# Sequence changes in a nanobody against a thioredoxin family protein

The target is a thioredoxin family protein from Gammaproteobacteria.

Target sequence: MKKTDSQRSHLQGATVEQTVSQPLKLIWFSAQWCGPCQHMAPIVEATADKYRNQIHTIKVDVNADPKLADDFQIRGIPTLVLMQDGAVIDRQVGATSQAELSQWLAQHLSNQQLPDQHLPAQQ

Starting nanobody sequence: QVQLVESGGGLVQAGGSLRLSCAASGFTVGDYDSAWYRQAPGKEREWVAAIMRGGGDIKYADSVKGRFTISRDNAKNTVYLQMNSLKPEDTAVYYCYVLAGRNYWGQGTQVTVSA

Structure prediction before any mutation:
């Protein structure tokens, strides 16, 4: 009987995870003047909690930390930047739904994770 | 090469109106998020109004809602702030702001509202 990988936070195959790299970092750029950012906040917070063992999430106010916003060349907010090993691996500009955000993150986690991706997927 | 130039400030009596302009050069202002900030003497710079890129959302600070209107004229590459029912506490240097790969600020225009 095959083990089921029902606990996504508990990953087997430690060699694969240890060789892949550090957890993903998700940087969320926002500001108080951004109406769409206010609506997106609970979505980002729920998603950060869901993936807390796999993704380190940071909120950045573009006016409170202008150097960081400049370094990432932020052209509009909200903006989500996904990083691994100090490099940007993807970004998403504009408001998103919880389903879209979860799918986007799951895509990147499956590229870095065991074959039993973010189950219960059919794969 | 990006430049923001504010104009339209001046001295006005309480209850009066002023229209500020922020002329942008080096980029298309409608493609980016824009805002107005202000800074009164001895105070920190504070956000006043914002207009998001495209035909985007508009938002105001509570202190100016119903009195100020932000708008954008893409043909003139200019962002405006119409200020009505001005009060002495609106006295400040007003700054145009655009988020376009960097935080860009204009040099500011003085608004003084006399009692």
């Amino acid at each position: 009987m095959k083990k089921t990988d029902s606990q996504r936070s508990h990953l087997q195959g430690a060699t694969v995870e240890q060789t892949v790299s550090q957890p993903l970092k998700l940087i969320w750029f926002s500001a108080q003047w951004c109406g769409p950012c206010q609506h997106m906040a609970p979505i980002v917070e729920a998603t950060a909690d869901k993936y807390r063992n796999q993704i380190h999430t940071i909120k950045v106010d573009v006016n409170a930390d202008p150097k960081l916003a400049d370094d990432f060349q932020i052209r509009g907010i909200p903006t989500l930047v996904l990083m691994q090993d100090g490099a940007v691996i993807d970004r998403q500009v504009g408001a998103t739904s919880q389903a879209e955000l979860s799918q986007w993150l799951a895509q990147h986690l499956s590229n870095q994770q065991l074959p039993d991706q973010h189950l219960p997927a059919q794969q | 090469q990006v430049q923001l130039v504010e104009s339209g400030g001046g001295l006005v009596q309480a209850g009066g109106s002023l229209r500020l302009s922020c002329a942008a050069s080096g980029f298309t202002v409608g493609d980016y998020d824009s805002a107005w900030y202000r800074q009164a003497p001895g105070k920190e710079r504070e956000w006043v109004a914002a207009i998001m890129r495209g035909g985007g959302d508009i938002k105001y600070a509570d202190s100016v809602k119903g009195r100020f209107t932000i708008s954008r004229d893409n043909a003139k590459n200019t962002v405006y702030l119409q200020m009505n029912s001005l009060k002495p506490e609106d006295t400040a240097v007003y700054y145009c702001y655009v988020l376009a790969g960097r935080n860009y600020w204009g040099q500011g225009t003085q608004v003084t509202v006399s009692a």

Every effect reported here rests on how a structure prediction model scores the interface; neither the structures nor the outcomes have been measured.

## CDR1 and CDR3 around Trp33 and Ile74

The first variant combines Asp33 to Ser in CDR1 with Leu99 to Val in CDR3 (numbering is sequential along each chain). It is predicted to be strongly harmful, and the starting design remains the parent sequence. In the parent, binder Asp33 lies against target Trp33, and its side chain hydrogen-bonds to the backbone of target Ile77. Binder Leu99 fills a greasy patch formed by target Val62, Ile74, Gly76 and Ile77. The model no longer places the variant with confidence, so no new contacts can be read. Ser lacks the charge of Asp and Val is smaller than Leu, so either change may weaken the fit, and the pair cannot be separated.

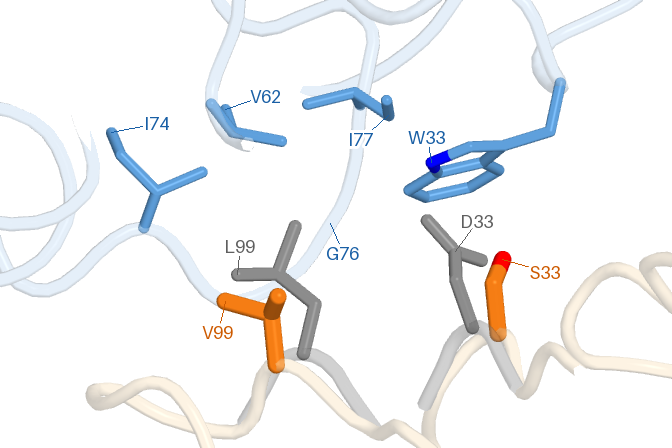
Close-up of Asp33 to Ser and Leu99 to Val, with the old side chains in gray, the new ones in orange and target residues Trp33, Val62, Ile74, Gly76 and Ile77 in blue. These views use one predicted model apiece and draw its polar contacts as dashes; only those that persist from model to model count as bonds in the text.

The second variant carries Tyr32 to Leu in CDR1 and Gly101 to Met in CDR3. It underperforms the parent sequence in silico by a wide margin and is dropped. Binder Tyr32 rests on target Arg75 and hydrogen-bonds to it, while binder Gly101 pairs backbone to backbone with target Ile74. The variant has no reliable predicted placement. Leu cannot make the hydrogen bond of Tyr, and Met adds bulk where Gly has none; which matters more is unknown.

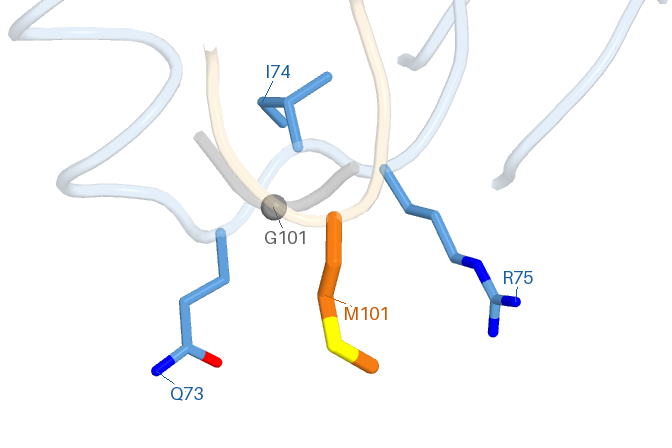
Close-up of Gly101 to Met beside target residues Gln73, Ile74 and Arg75.

Asp33 to Glu and Gly101 to Leu come together in the third variant. Predicted affinity is far lower, and the parent sequence stands. At position 33 the acidic charge is kept but the side chain is longer; at position 101 a bulky side chain again replaces Gly. The contacts at stake are those of binder Asp33 with target Trp33 and Ile77, and the backbone pairing with target Ile74. Neither can be confirmed in the variant, whose pose is uncertain. Added size at one or both sites is a plausible cause.

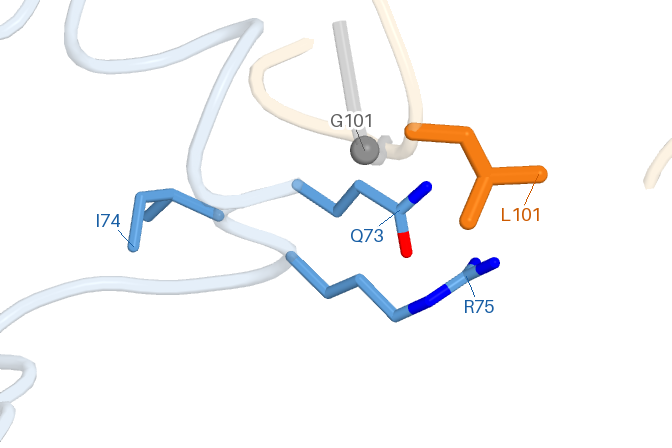
Close-up of Gly101 to Leu, laid onto the earlier pose, near target residues Gln73, Ile74 and Arg75.

The fourth variant joins two CDR3 changes, Leu99 to Phe and Asn103 to Ser. It is predicted to be severely harmful and is not carried forward. Binder Leu99 sits in the patch around target Ile74 and Ile77, and binder Asn103 hydrogen-bonds to target Asn63 and Asp70, with a further bond from its own backbone to Asp70. The model gives no trustworthy arrangement for the new side chains. Phe may be too large for the patch and Ser too short to reach both polar partners, but the two effects are not isolated.

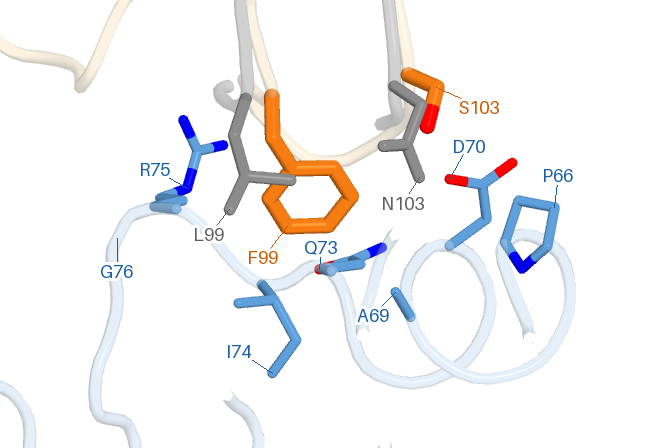
Close-up of Leu99 to Phe and Asn103 to Ser, laid onto the earlier pose, with target residues Pro66, Ala69, Asp70, Gln73, Ile74, Arg75 and Gly76.

## CDR2 at Pro36, and CDR3 at Trp33 and Asn63

The fifth variant pairs Asp57 to Asn in CDR2 with Tyr97 to Asn in CDR3. It is predicted to be much worse than the parent sequence, which is kept. Binder Asp57 touches target Pro36, while binder Tyr97 lies against target Trp33 and hydrogen-bonds to target Asn63. The variant's placement is too uncertain to show what replaces them. Asn at position 97 lacks the aromatic ring that Tyr offers to Trp33, a likely loss, though the change at position 57 may contribute.

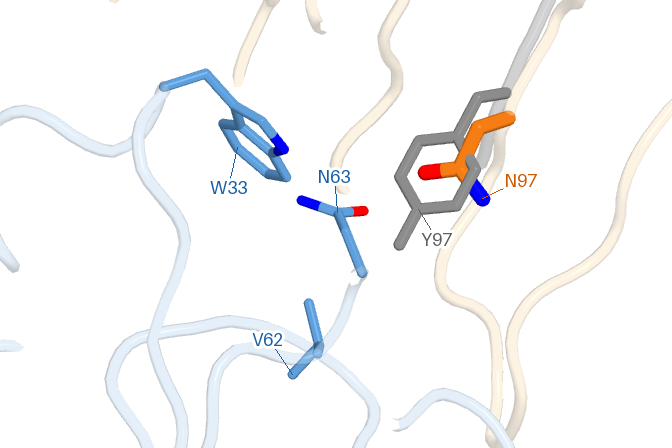
Close-up of Tyr97 to Asn facing target residues Trp33, Val62 and Asn63.

The sixth variant has a single change, Asp57 to Glu in CDR2. It outperforms the parent sequence in silico and becomes the new parent. Binder Asp57 meets only target Pro36, whereas Glu57 reaches both Gly35 and Pro36 at the start of a target helix. The same acidic charge on a longer side chain probably accounts for the broader contact.

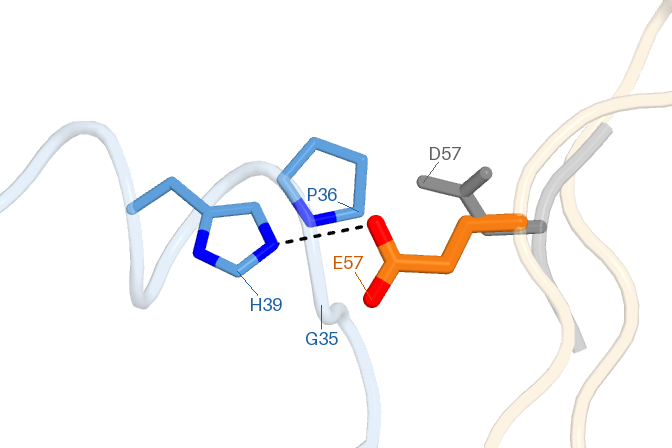
Close-up of Asp57 to Glu near target residues Gly35, Pro36 and His39.

## CDR1, CDR2 and CDR3 along the Ile74 to Ile77 loop

In the seventh variant, Asp33 becomes Asn and Gly101 becomes Tyr. Predicted affinity decreases sharply, so Glu57 is retained without these changes. Asn33 is close in size to Asp but neutral, and Tyr101 puts a large ring where binder Gly101 pairs with the backbone of target Ile74. With no dependable pose, the contacts cannot be compared directly. Loss of charge, added bulk or both could be responsible.

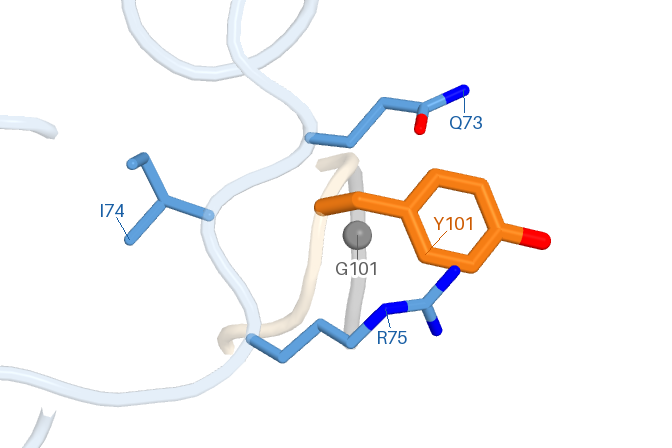
Close-up of Gly101 to Tyr, laid onto the earlier pose, near target residues Gln73, Ile74 and Arg75.

The eighth variant contains Gly101 to Ala and Asn103 to Asp. It is predicted to be very harmful, and the parent sequence is unchanged. Ala is the smallest side chain that can be added at position 101, while Asp103 replaces a neutral amide that hydrogen-bonds to target Asn63 and Asp70. The model loses its confident placement of the binder. An acid beside the acidic Asp70 would be expected to repel it, although the role of Ala101 cannot be excluded.

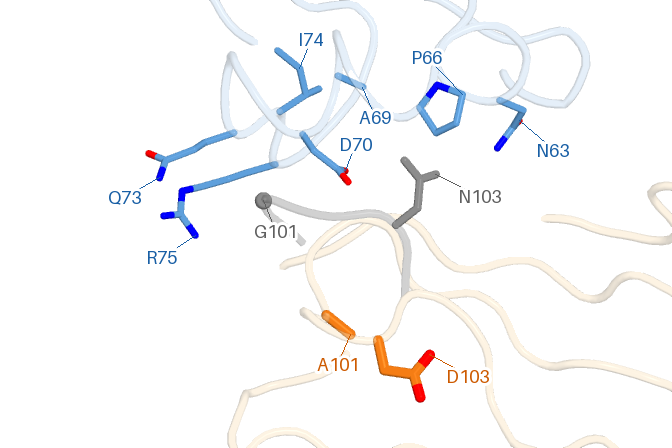
Close-up of Gly101 to Ala and Asn103 to Asp, laid onto the earlier pose, with target residues Asn63, Pro66, Ala69, Asp70, Gln73, Ile74 and Arg75.

Arg53 to Ser, in CDR2, is the only change in the ninth variant. It is predicted to be greatly harmful and is set aside. Binder Arg53 lies along target Gly76, and its side chain hydrogen-bonds to the backbone of target Ile77. No confident placement remains with Ser53, which is probably too short to span the same distance.

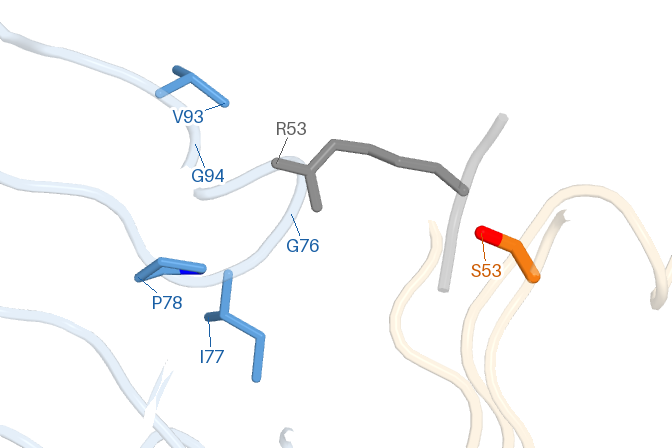
Close-up of Arg53 to Ser near target residues Gly76, Ile77, Pro78, Val93 and Gly94.

## CDR2 at Trp33, and CDR3 at Asp70

The tenth variant brings together Lys59 to Ser in CDR2 and Arg102 to Lys in CDR3. Its predicted affinity is higher, and both changes enter the parent sequence. Binder Lys59 contacts target Trp33 and hydrogen-bonds to the backbone of target Gln32; Ser59 instead hydrogen-bonds to the backbone of Trp33. Binder Arg102 forms a salt bridge with target Asp70, whereas Lys102 stays against Asp70 without a clear salt bridge. These contacts are no richer than before, so they do not explain the gain, nor can it be assigned to either change.

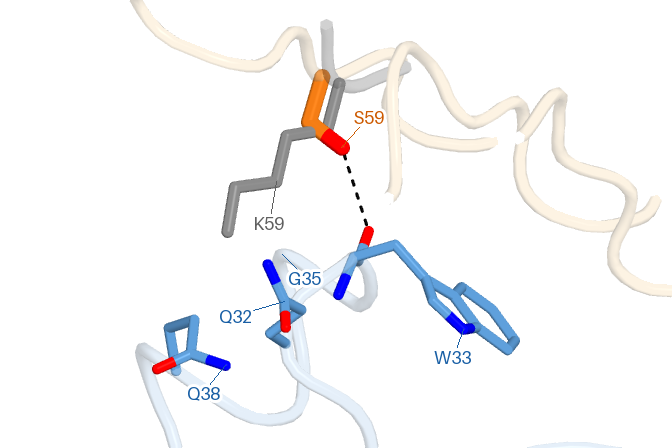
Close-up of Lys59 to Ser near target residues Gln32, Trp33, Gly35 and Gln38.

The eleventh variant holds Arg53 to Lys and Gly101 to Thr. It underperforms the parent sequence heavily in silico and is rejected. Lys53 keeps a positive charge facing target Gly76 and Ile77, and Thr101 adds a modest, branched side chain at the pairing with target Ile74. The predicted pose is unreliable, so the surviving contacts are unknown. Keeping the charge at position 53 is not enough to rescue this pair, and the added bulk at position 101 is one possible reason.

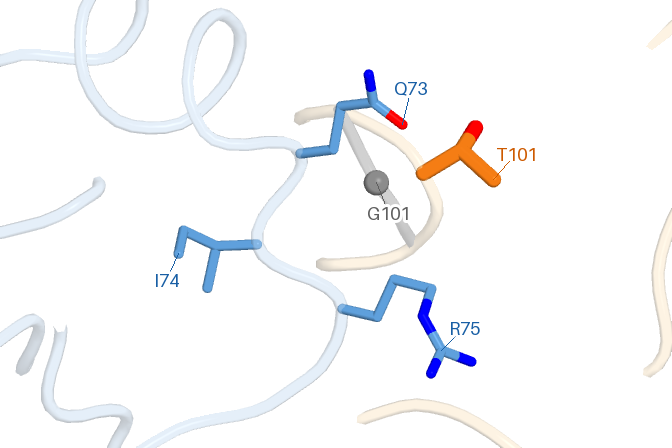
Close-up of Gly101 to Thr, laid onto the earlier pose, near target residues Gln73, Ile74 and Arg75.

## CDR1 and CDR2 at the rim

Gly30 to Arg in CDR1 and Gly55 to Asp in CDR2 make up the twelfth variant. Together they are predicted to be helpful, and both are carried forward. Neither Gly has a steady contact with the target, and neither do Arg30 and Asp55. The contacts therefore offer no explanation, and the separate contributions remain unknown.

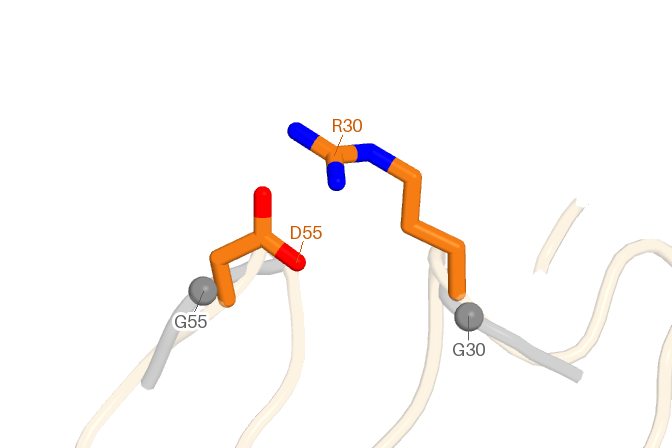
Close-up of Gly30 to Arg and Gly55 to Asp, with no target residue close enough to be drawn.

## CDR3 at Ile74, and CDR2 at Gly35 and Pro36

The thirteenth variant tests Leu99 to Thr alone. It is predicted to be markedly harmful, leaving the parent sequence as it is. Binder Leu99 is still surrounded by target Val62, Ile74, Gly76 and Ile77. The confident pose disappears with Thr99, which is smaller and more polar, and so probably a poor match for this greasy patch.

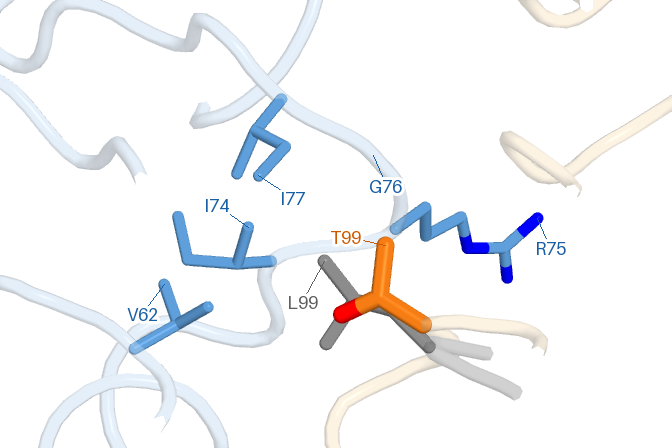
Close-up of Leu99 to Thr near target residues Val62, Ile74, Arg75, Gly76 and Ile77.

The fourteenth variant changes Glu57 to His. Its predicted affinity is far lower, and Glu57 stays. In the parent, binder Glu57 touches target Gly35 and Pro36 and hydrogen-bonds to target His39; His57 retains only the contact with Pro36. Losing the acidic group next to target His39 is a reasonable explanation.

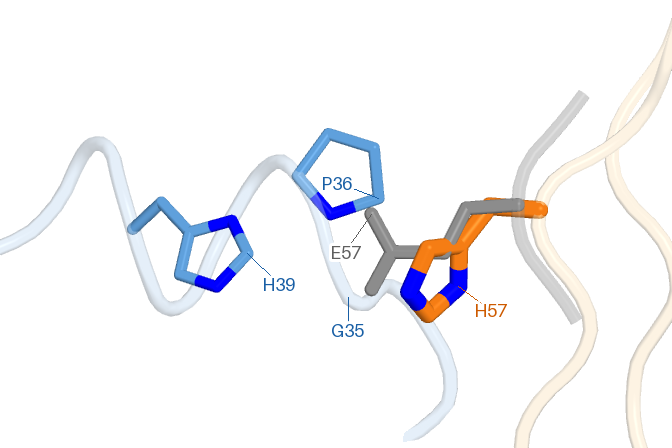
Close-up of Glu57 to His near target residues Gly35, Pro36 and His39.

Ser59 to Asp and Leu99 to Ile form the fifteenth variant. The pair is predicted to be very damaging and is discarded. Binder Ser59 makes only light contact with target Trp33 and Gly35, while binder Leu99 holds the patch around Ile74 and Ile77. The variant cannot be placed confidently. Ile has the size and greasiness of Leu but a different shape, and Asp59 adds a charge; the contacts do not show which is at fault.

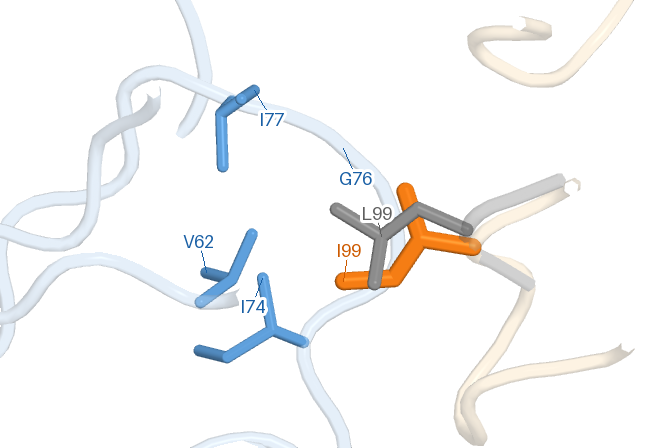
Close-up of Leu99 to Ile near target residues Val62, Ile74, Gly76 and Ile77.

The sixteenth variant replaces Ser59 with Tyr. It is much worse than the parent sequence in silico and is not kept. Tyr59 gains contact with target Gly35 and Pro36, yet binder Met52 loses target Cys34 and Ile77, and binder Glu57 loses Gly35. The large ring probably crowds its neighbours, costing more than it adds.

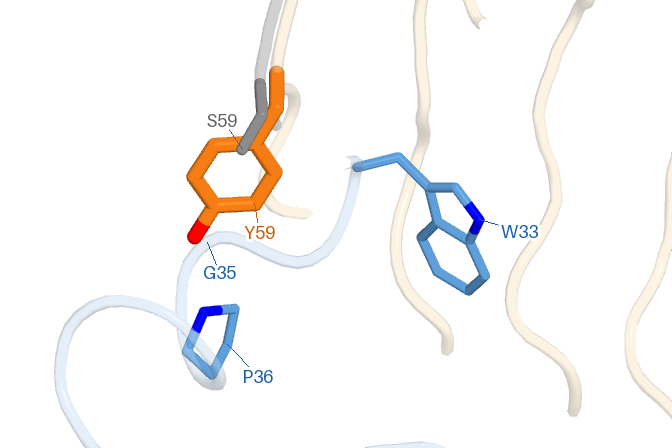
Close-up of Ser59 to Tyr near target residues Trp33, Gly35 and Pro36.

## The complete interface

The best design overall is the twelfth variant. It differs from the starting nanobody by Gly30 to Arg, Gly55 to Asp, Asp57 to Glu, Lys59 to Ser and Arg102 to Lys, and its predicted improvement over that start is large.

Best sequence: QVQLVESGGGLVQAGGSLRLSCAASGFTVRDYDSAWYRQAPGKEREWVAAIMRGDGEISYADSVKGRFTISRDNAKNTVYLQMNSLKPEDTAVYYCYVLAGKNYWGQGTQVTVSA

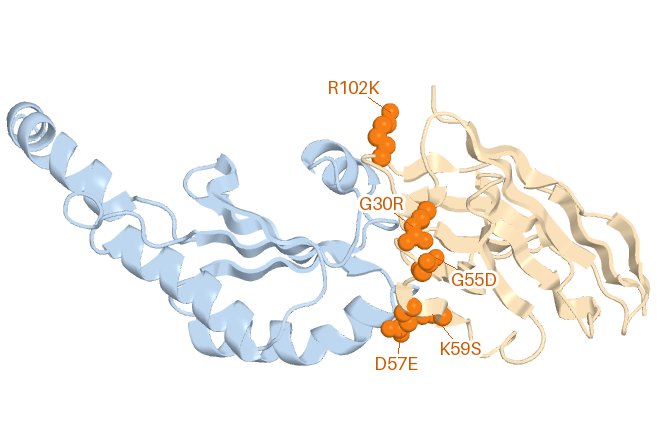
The whole final complex, with the target in pale blue, the binder in pale orange and the side chains that differ from the start as orange spheres.

## What this target wants from a binder

The predictions favor a greasy Leu at binder position 99, against target Val62, Ile74, Gly76 and Ile77. Thr alone is harmful there; Val, Phe and Ile fail only in combination with other changes. They also favor a long, positively charged Arg at position 53, reaching the backbone of target Ile77. Ser alone is harmful, while the case against Lys is less certain because it was paired.

At position 57, near target Gly35, Pro36 and His39, a long acidic side chain suits best: Glu improves on Asp, and His is worse than Glu. At position 59, small Ser is favored over bulky Tyr; its advantage over Lys is seen only alongside Lys102, and Asp is untested alone.

Several positions are best left alone, with some doubt. Gly101 pairs with the backbone of target Ile74, and every larger residue tried there fails, though always with a partner change. Asp33, Tyr97 and Asn103 likewise serve target Trp33, Ile77, Asn63 and Asp70, and their replacements fail only in pairs. Arg30 and Asp55 help together without touching the target, a reminder that contacts do not account for every predicted gain.